An arginine, the middle one of three in a row, marked the start of a strand in the target, an S24/S26 family peptidase from Erysipelotrichales. Nearby lay a helix rich in hydrophobic side chains and a further stretch of strand. The structures and changes in binding described here were all computed from modelled interfaces, and none was measured.

The target sequence was: MGINTEQTKTIQIPEVTRRRIVDIHTYLPVLIDIIKSGKDVSVTVTGSSMAPFLAHLRDSIIVSPPPRQFHRGDMVFFQRQDGSYVMHRIHHLKEGKLYLVGDNQTEIEGPIDPEQVFGIVRKVIRNGKLLQKGDFWWDFFEKAWIRIVPLRPAAVKAVSIVYKLRNRQKR

The starting design, a 63-residue minibinder, was: MVLVWELDPENGRLSIYEVPSPDDDDPAHRRRVFEVLFGDQARGGMSEADAAFARSIIRRLEA

Predicted starting complex, target first:
Amino acid sequence: MGINTEQTKTIQIPEVTRRRIVDIHTYLPVLIDIIKSGKDVSVTVTGSSMAPFLAHLRDSIIVSPPPRQFHRGDMVFFQRQDGSYVMHRIHHLKEGKLYLVGDNQTEIEGPIDPEQVFGIVRKVIRNGKLLQKGDFWWDFFEKAWIRIVPLRPAAVKAVSIVYKLRNRQKR
Amino acid sequence: MVLVWELDPENGRLSIYEVPSPDDDDPAHRRRVFEVLFGDQARGGMSEADAAFARSIIRRLEA
């Protein structure tokens, strides 16, 4: 006769896992609090603002607490004055302020106060592979892509045409 | 699309999934939107502090 300590009612996995929690805007404040607690958080990419580096639902990011110093090419999460939450890449710094752009965009946003940043992306899981500083595509977007903002529409279109031609050949 | 949560206290993992509907339990139809790992050195589950933190997170997600 043994004491069954496995019947804890406080920590068991819930049988109901399909509860409607909230829309996407509500979980982001929870995410921020987790990052502020010092834990790294894995987040699935939604939306297209960081394309072509990150693809909607294909890729994930690993977000860490922000550093004391920011550099061109850093991917950061920040909160705008209107309360919205945004992930963009730092284009440049000027007079202690940040100027940012999404990888899929050409319009630079700023000035943003560094205190508005609540997270920095240190690693990504891109197409099933972990990438970080030192990996080719990480360094390309961090160092090269950030410097060619006006040419991005042409570069994206050229890649799309090549992809469509490859798919035609495979028919 | 709805968000659902799953806590795995044995592995110290809290996950949130996006599913097409509350009744859809097909793994091919769900997507993990975020994941937090707590103390992975602790065998036999989460510490009391981790469990309290996870419960507070779940309470906020359900509000």

This design, which could not be placed on the target with confidence, served as the first reference. Each variant was built on the current reference and compared with it, and only an improvement replaced it.

With D25S installed, the binder was predicted to be an equivalent one. The new loop serine only grazed target R18, and the aspartate had no reliable placement to compare it with. The change was set aside.

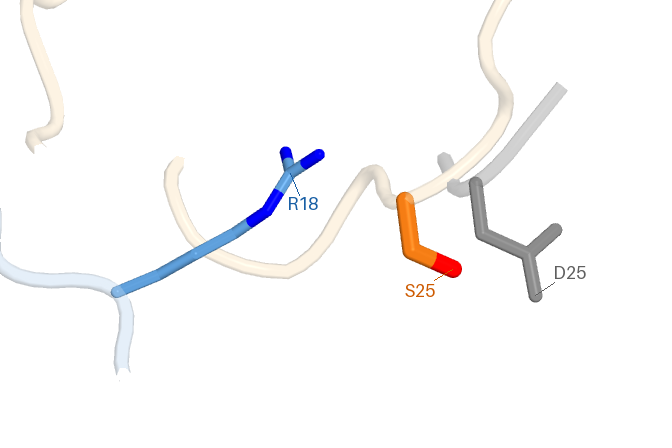
D25S near target R18, with the old side chain in gray, the new one in orange and target residues in blue. In every panel, a dashed line is a polar contact in that particular model; some don't hold up in repeat predictions, and the text doesn't count them.

According to the model, V4I+F34M+E62Q likely had no effect on binding. These changes, in the first strand, third strand and helix respectively, left the binder without a dependable pose, and none was kept.

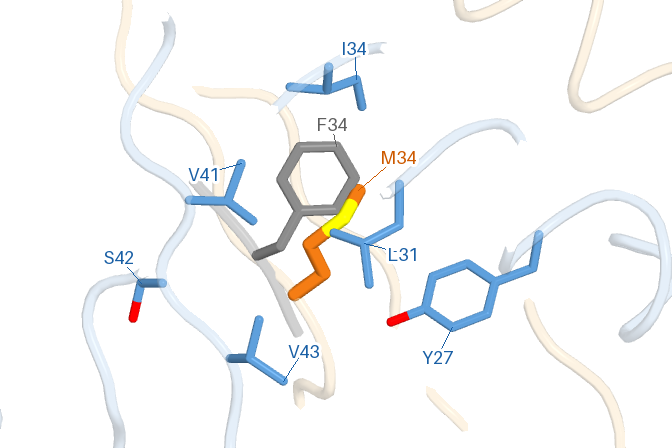
F34M with target Y27, L31, I34 and V41 to V43.

E35Q was expected to raise affinity. The binder now settled on the target, with Q35 in its third strand forming a backbone hydrogen bond to target S42. Since glutamate has the same backbone, removing the charge may have helped indirectly, by letting the strands pair. This variant became the reference.

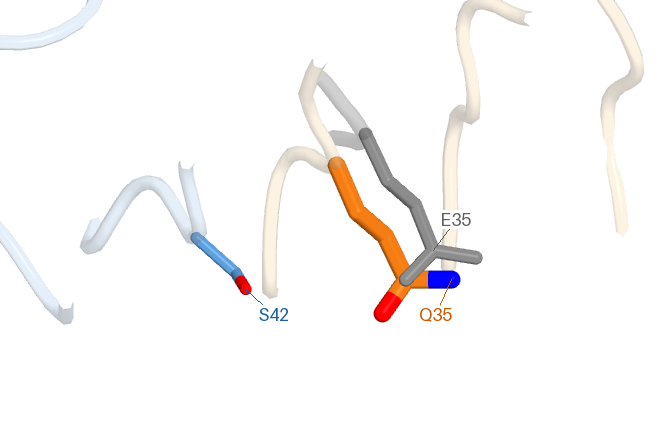
E35Q beside target S42.

The prediction for W5I was a probable loss in affinity. The first-strand tryptophan had held no steady contact, whereas isoleucine bonded backbone to backbone with target R20 and packed against R20 and V22. Elsewhere, binder L3 moved from target I21 to V22 and binder L37 lost its packing on target D40. The contacts did not clearly explain the loss, and tryptophan stayed.

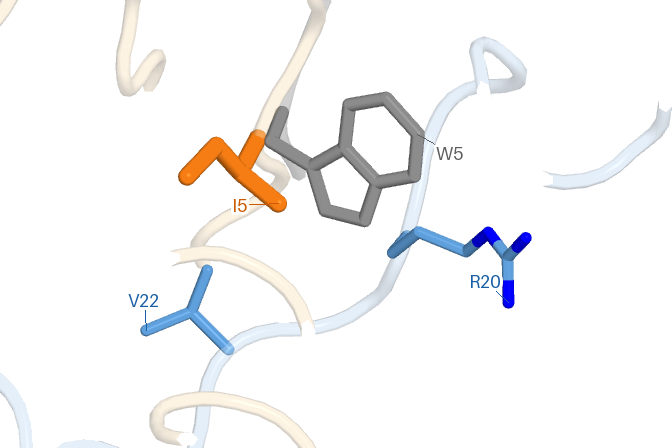
W5I with target R20 and V22, the old binder laid onto the new pose.

With E62F installed, the binder was modelled as far superior. Near the end of the helix, glutamate had packed only against target R19. Phenylalanine lay against R18, R19 and R20, and its backbone bonded to target T17. Arginines offer long aliphatic stems and flat charged tips, both good partners for an aromatic ring. The pose also shifted: binder M1 and L3 gained backbone bonds to target V22 and R20, and M1 packed against target Y27. The ring thus seemed to help seat the first strand, and the change was carried forward.

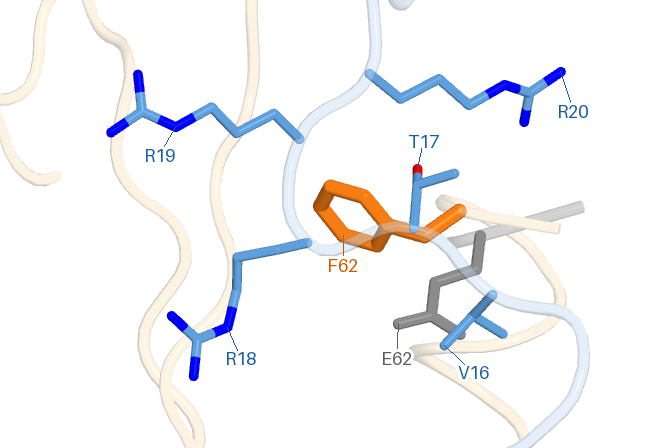
E62F with target V16 to R20.

The model indicated that W5F likely diminished binding greatly. In the new reference, W5 packed against target I13, V16 and R18, paired with the R18 backbone and donated a side-chain hydrogen bond to the T17 backbone. Phenylalanine, smaller and without the indole NH, touched only target I21. The pose moved, binder M1 and L3 lost their backbone bonds, and the variant was dropped.

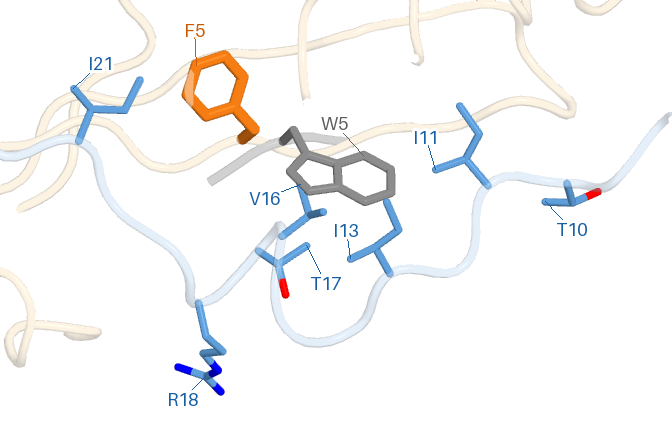
W5F with target residues including I13, V16, T17, R18 and I21.

P22L was expected to leave affinity intact. Leucine preserved this loop position's backbone bond to target R19 and added packing against R19, R20 and I21. The extra contact brought no evident benefit, so the reference stood.

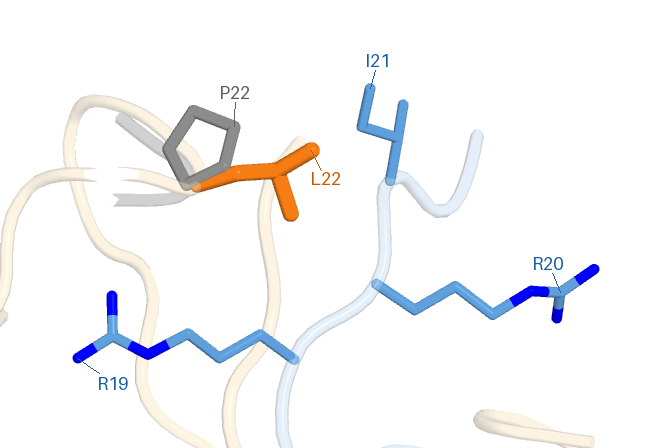
P22L with target R19, R20 and I21.

For R31F+D50Q+L61T, the forecast was a large loss in affinity. Binder R31, in the third strand, had packed against target L57. In the helix, D50 had formed a salt bridge with target K39, and L61 had packed against target Y27 and V30. The variant had no reliable pose and was discarded, with no way to assign the damage to one change.

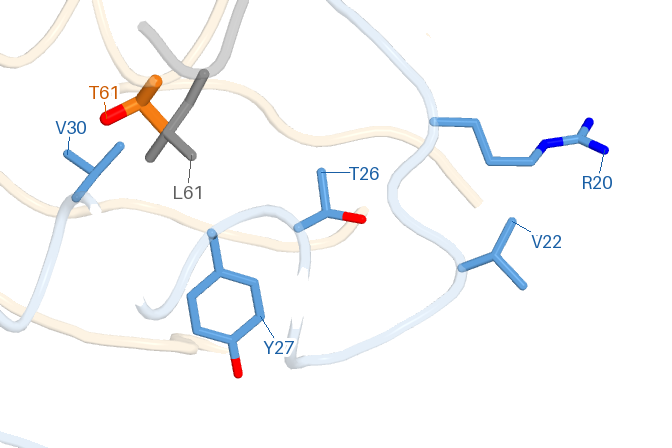
L61T with target R20, V22, T26, Y27 and V30.

With L61W installed, the binder was predicted to be far inferior. Tryptophan retained the backbone bond to target R20 and the packing against Y27 and V30. However, binder F34 lost contact with target I34, binder I57 with target V30, and binder F62 lost one bond to target T17. The large ring may have wedged the surfaces apart, and leucine was retained.

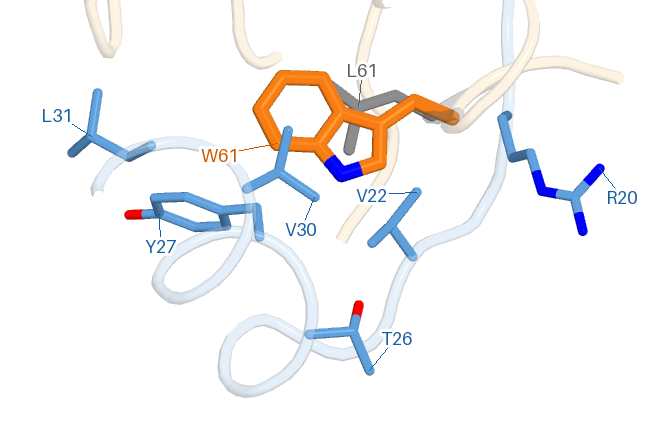
L61W with target residues including R20, Y27 and V30.

By the model's account, I57V likely had no effect on binding. The shorter helix side chain still reached target I34 but no longer V30, and binder W5 lost its contact with target I13. This small retreat appeared tolerable but was not adopted.

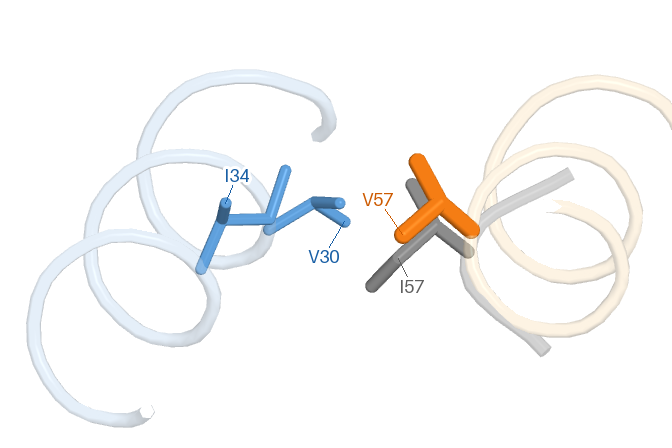
I57V with target V30 and I34.

M1W+V19D+F53H was expected to lower affinity. At the N-terminus, tryptophan kept the backbone bond to target V22 but lost methionine's packing against Y27. In the second strand, aspartate turned a glancing contact with target R19 into a salt bridge. In the helix, histidine kept only target K39 of phenylalanine's partners I34, S37 and K39. Lost packing may have outweighed the new charge pair, although no change was isolated. The set was rejected.

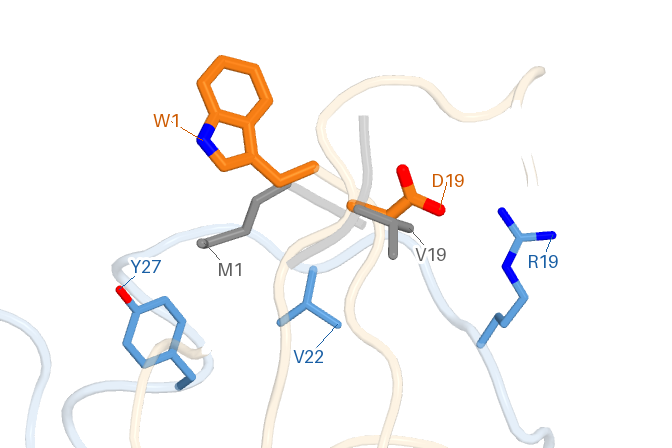
M1W and V19D with target R19, V22 and Y27.

The computed verdict on P22L+V33L+A51L was a probable gain in affinity. L22 again packed against target R19 to I21, this time without the backbone bond. L33, in the third strand, kept valine's packing against target Y27 and backbone bond to T44. L51, in the helix, brushed target I11 where alanine had no steady contact, and binder M1 gained target I24. P22L alone had been neutral, so the benefit presumably required at least one of the other leucines. All three entered the reference.

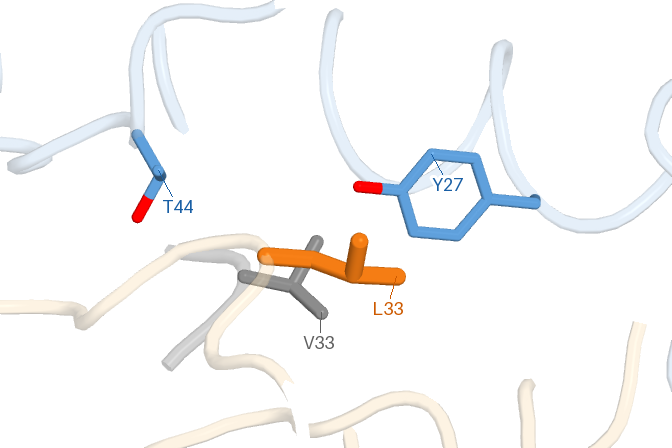
V33L with target Y27 and T44.

With W5Y installed, the binder was modelled as far inferior. Tryptophan had packed against target I13 and R18 and bonded to the T17 and R18 backbones, but with tyrosine no trustworthy pose remained. Taken with the isoleucine and phenylalanine variants, this suggested a need for the indole's particular shape and donor position. Tryptophan again stayed.

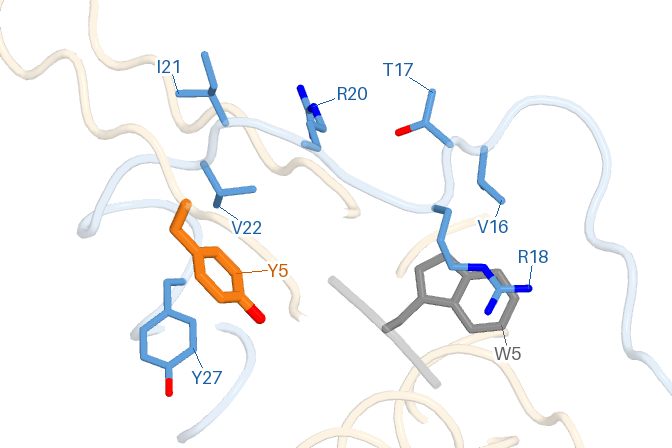
W5Y with target residues including V16, T17 and R18, the variant laid onto the earlier design's pose.

The calculations suggested that D25Y likely diminished binding sharply. The loop aspartate had by now formed a salt bridge with target R19, whereas tyrosine found no steady partner. The pose shifted, and binder M1 lost target V22, I24 and Y27. Serine had been harmless here before the binder had a settled pose, so the charge may have mattered only once it was docked, or tyrosine's bulk may have interfered. The change was not kept.

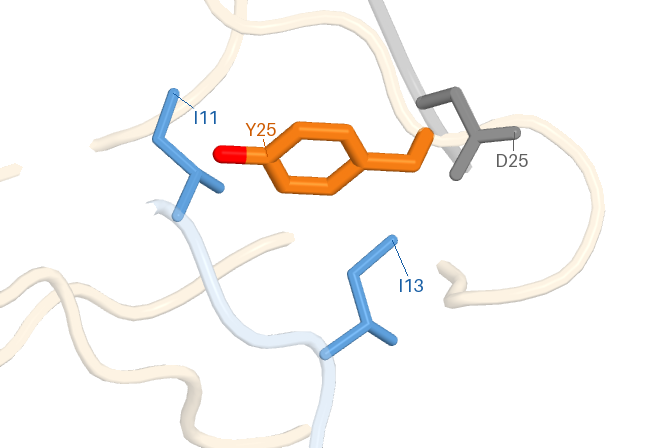
D25Y with target I11 and I13, the old binder laid onto the new pose.

V4D+R32M+A63G was expected to reduce affinity. In the first strand, valine had packed against target R18 and R19, and aspartate formed salt bridges with both. Yet neighbouring binder W5 lost its backbone bond to R18. M32 preserved the backbone bond to target T44, while the terminal glycine lost alanine's bond to target R20. The new charge pairs apparently could not offset the disturbed backbone bonding, though the cause was not isolated, and the reference was unchanged.

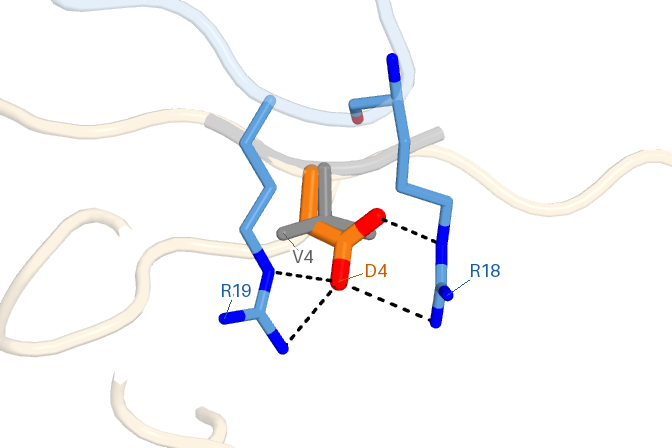
V4D with target R18 and R19.

The model's reading of R60Y was a large loss in affinity. This helix arginine had packed against target V30 and formed a salt bridge with D33. Tyrosine packed against T26 and V30 but could not replace the charge, and binder I57 slipped off target V30. Since I57V had shed that contact without evident cost, the missing salt bridge seemed the likelier cause. Arginine was retained.

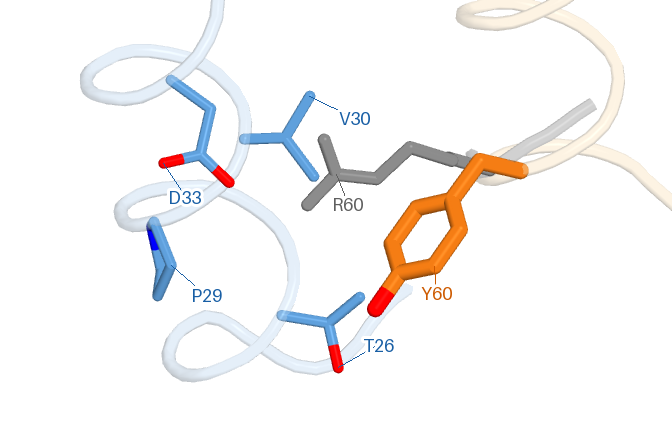
R60Y with target T26, P29, V30 and D33.

With R31K installed, the binder was predicted to be equivalent. Lysine, also long and positively charged, packed against target L57 as arginine had, and the reference stood.

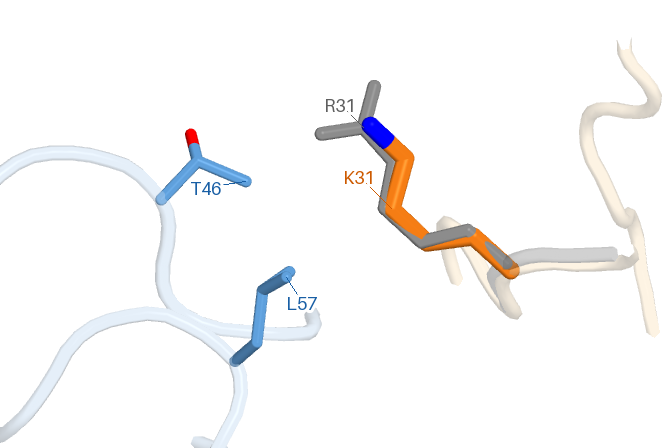
R31K with target T46 and L57.

In the model, L3Y+D24S+R60W likely diminished binding severely. Binder L3 had paired with the target R20 backbone and packed against V22, the loop residue D24 had made a backbone bond to target R19, and R60 had bridged to target D33. No credible pose survived. The result agreed with R60Y, but any of the three could have contributed, and all were discarded.

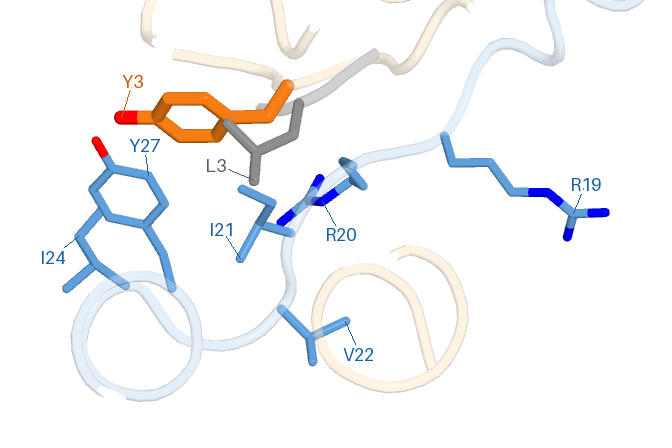
L3Y with target R19 to V22, I24 and Y27.

F53M was expected to lower affinity. Methionine still packed against target I34 and K39 but missed S37, while binder I57 lost target V30 and binder M1 lost target I24. A broad, rigid hydrophobic ring probably covered this end of the target helix better than a flexible chain, and phenylalanine stayed.

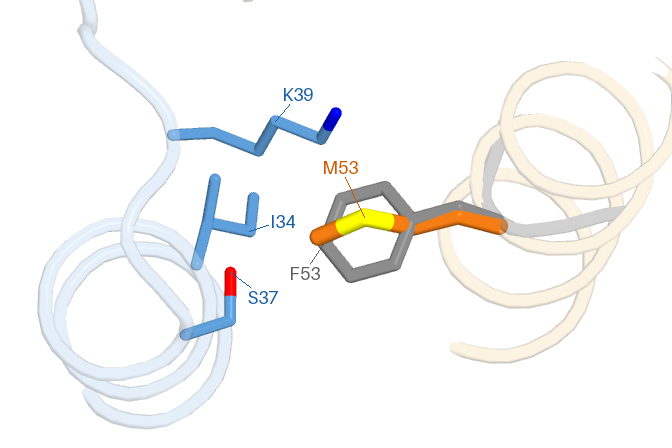
F53M with target I34, S37 and K39.

The best design overall therefore carried P22L+V33L+E35Q+A51L+E62F. It had a confidently modelled interface and was predicted to bind far better than the start.

Its sequence was: MVLVWELDPENGRLSIYEVPSLDDDDPAHRRRLFQVLFGDQARGGMSEADLAFARSIIRRLFA

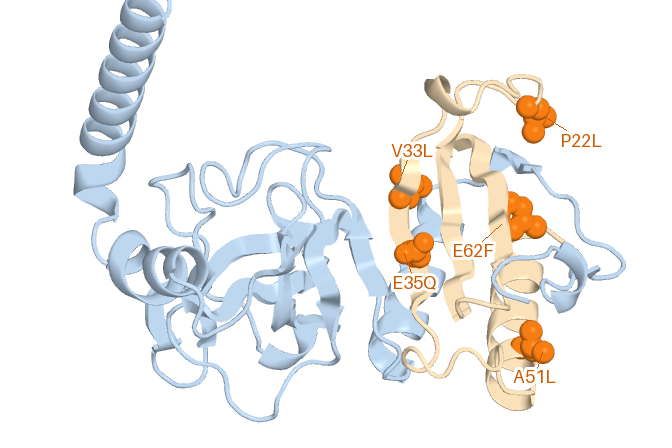
The final complex, with the target in pale blue, the binder in pale orange and side chains that differ from the start as orange spheres.

The predictions favored a binder that paired backbones with the target along two stretches. Binder positions 1, 3 and 5 bonded to target V22, R20 and R18, while positions 33, 35 and 37 bonded to target T44, S42 and D40, with neutral glutamine preferred to glutamate at 35. Around the target's three arginines, the model favored tryptophan at binder position 5, phenylalanine at 62 and aspartate at 25. Against the target helix, it favored phenylalanine at 53, leucine at 61 and an arginine at 60 to meet target D33, with binder F34 also packing broadly there.

Conservative changes at binder positions 31 and 57 were tolerated. The changes to avoid, on these predictions, were any of the tested replacements for W5, tyrosine at 25 or 60, tryptophan at 61 and methionine at 53. Variants that added acids opposite the target's arginines while giving up packing or backbone bonds also fared worse, so the model appeared to value a well-seated interface above extra charge pairs.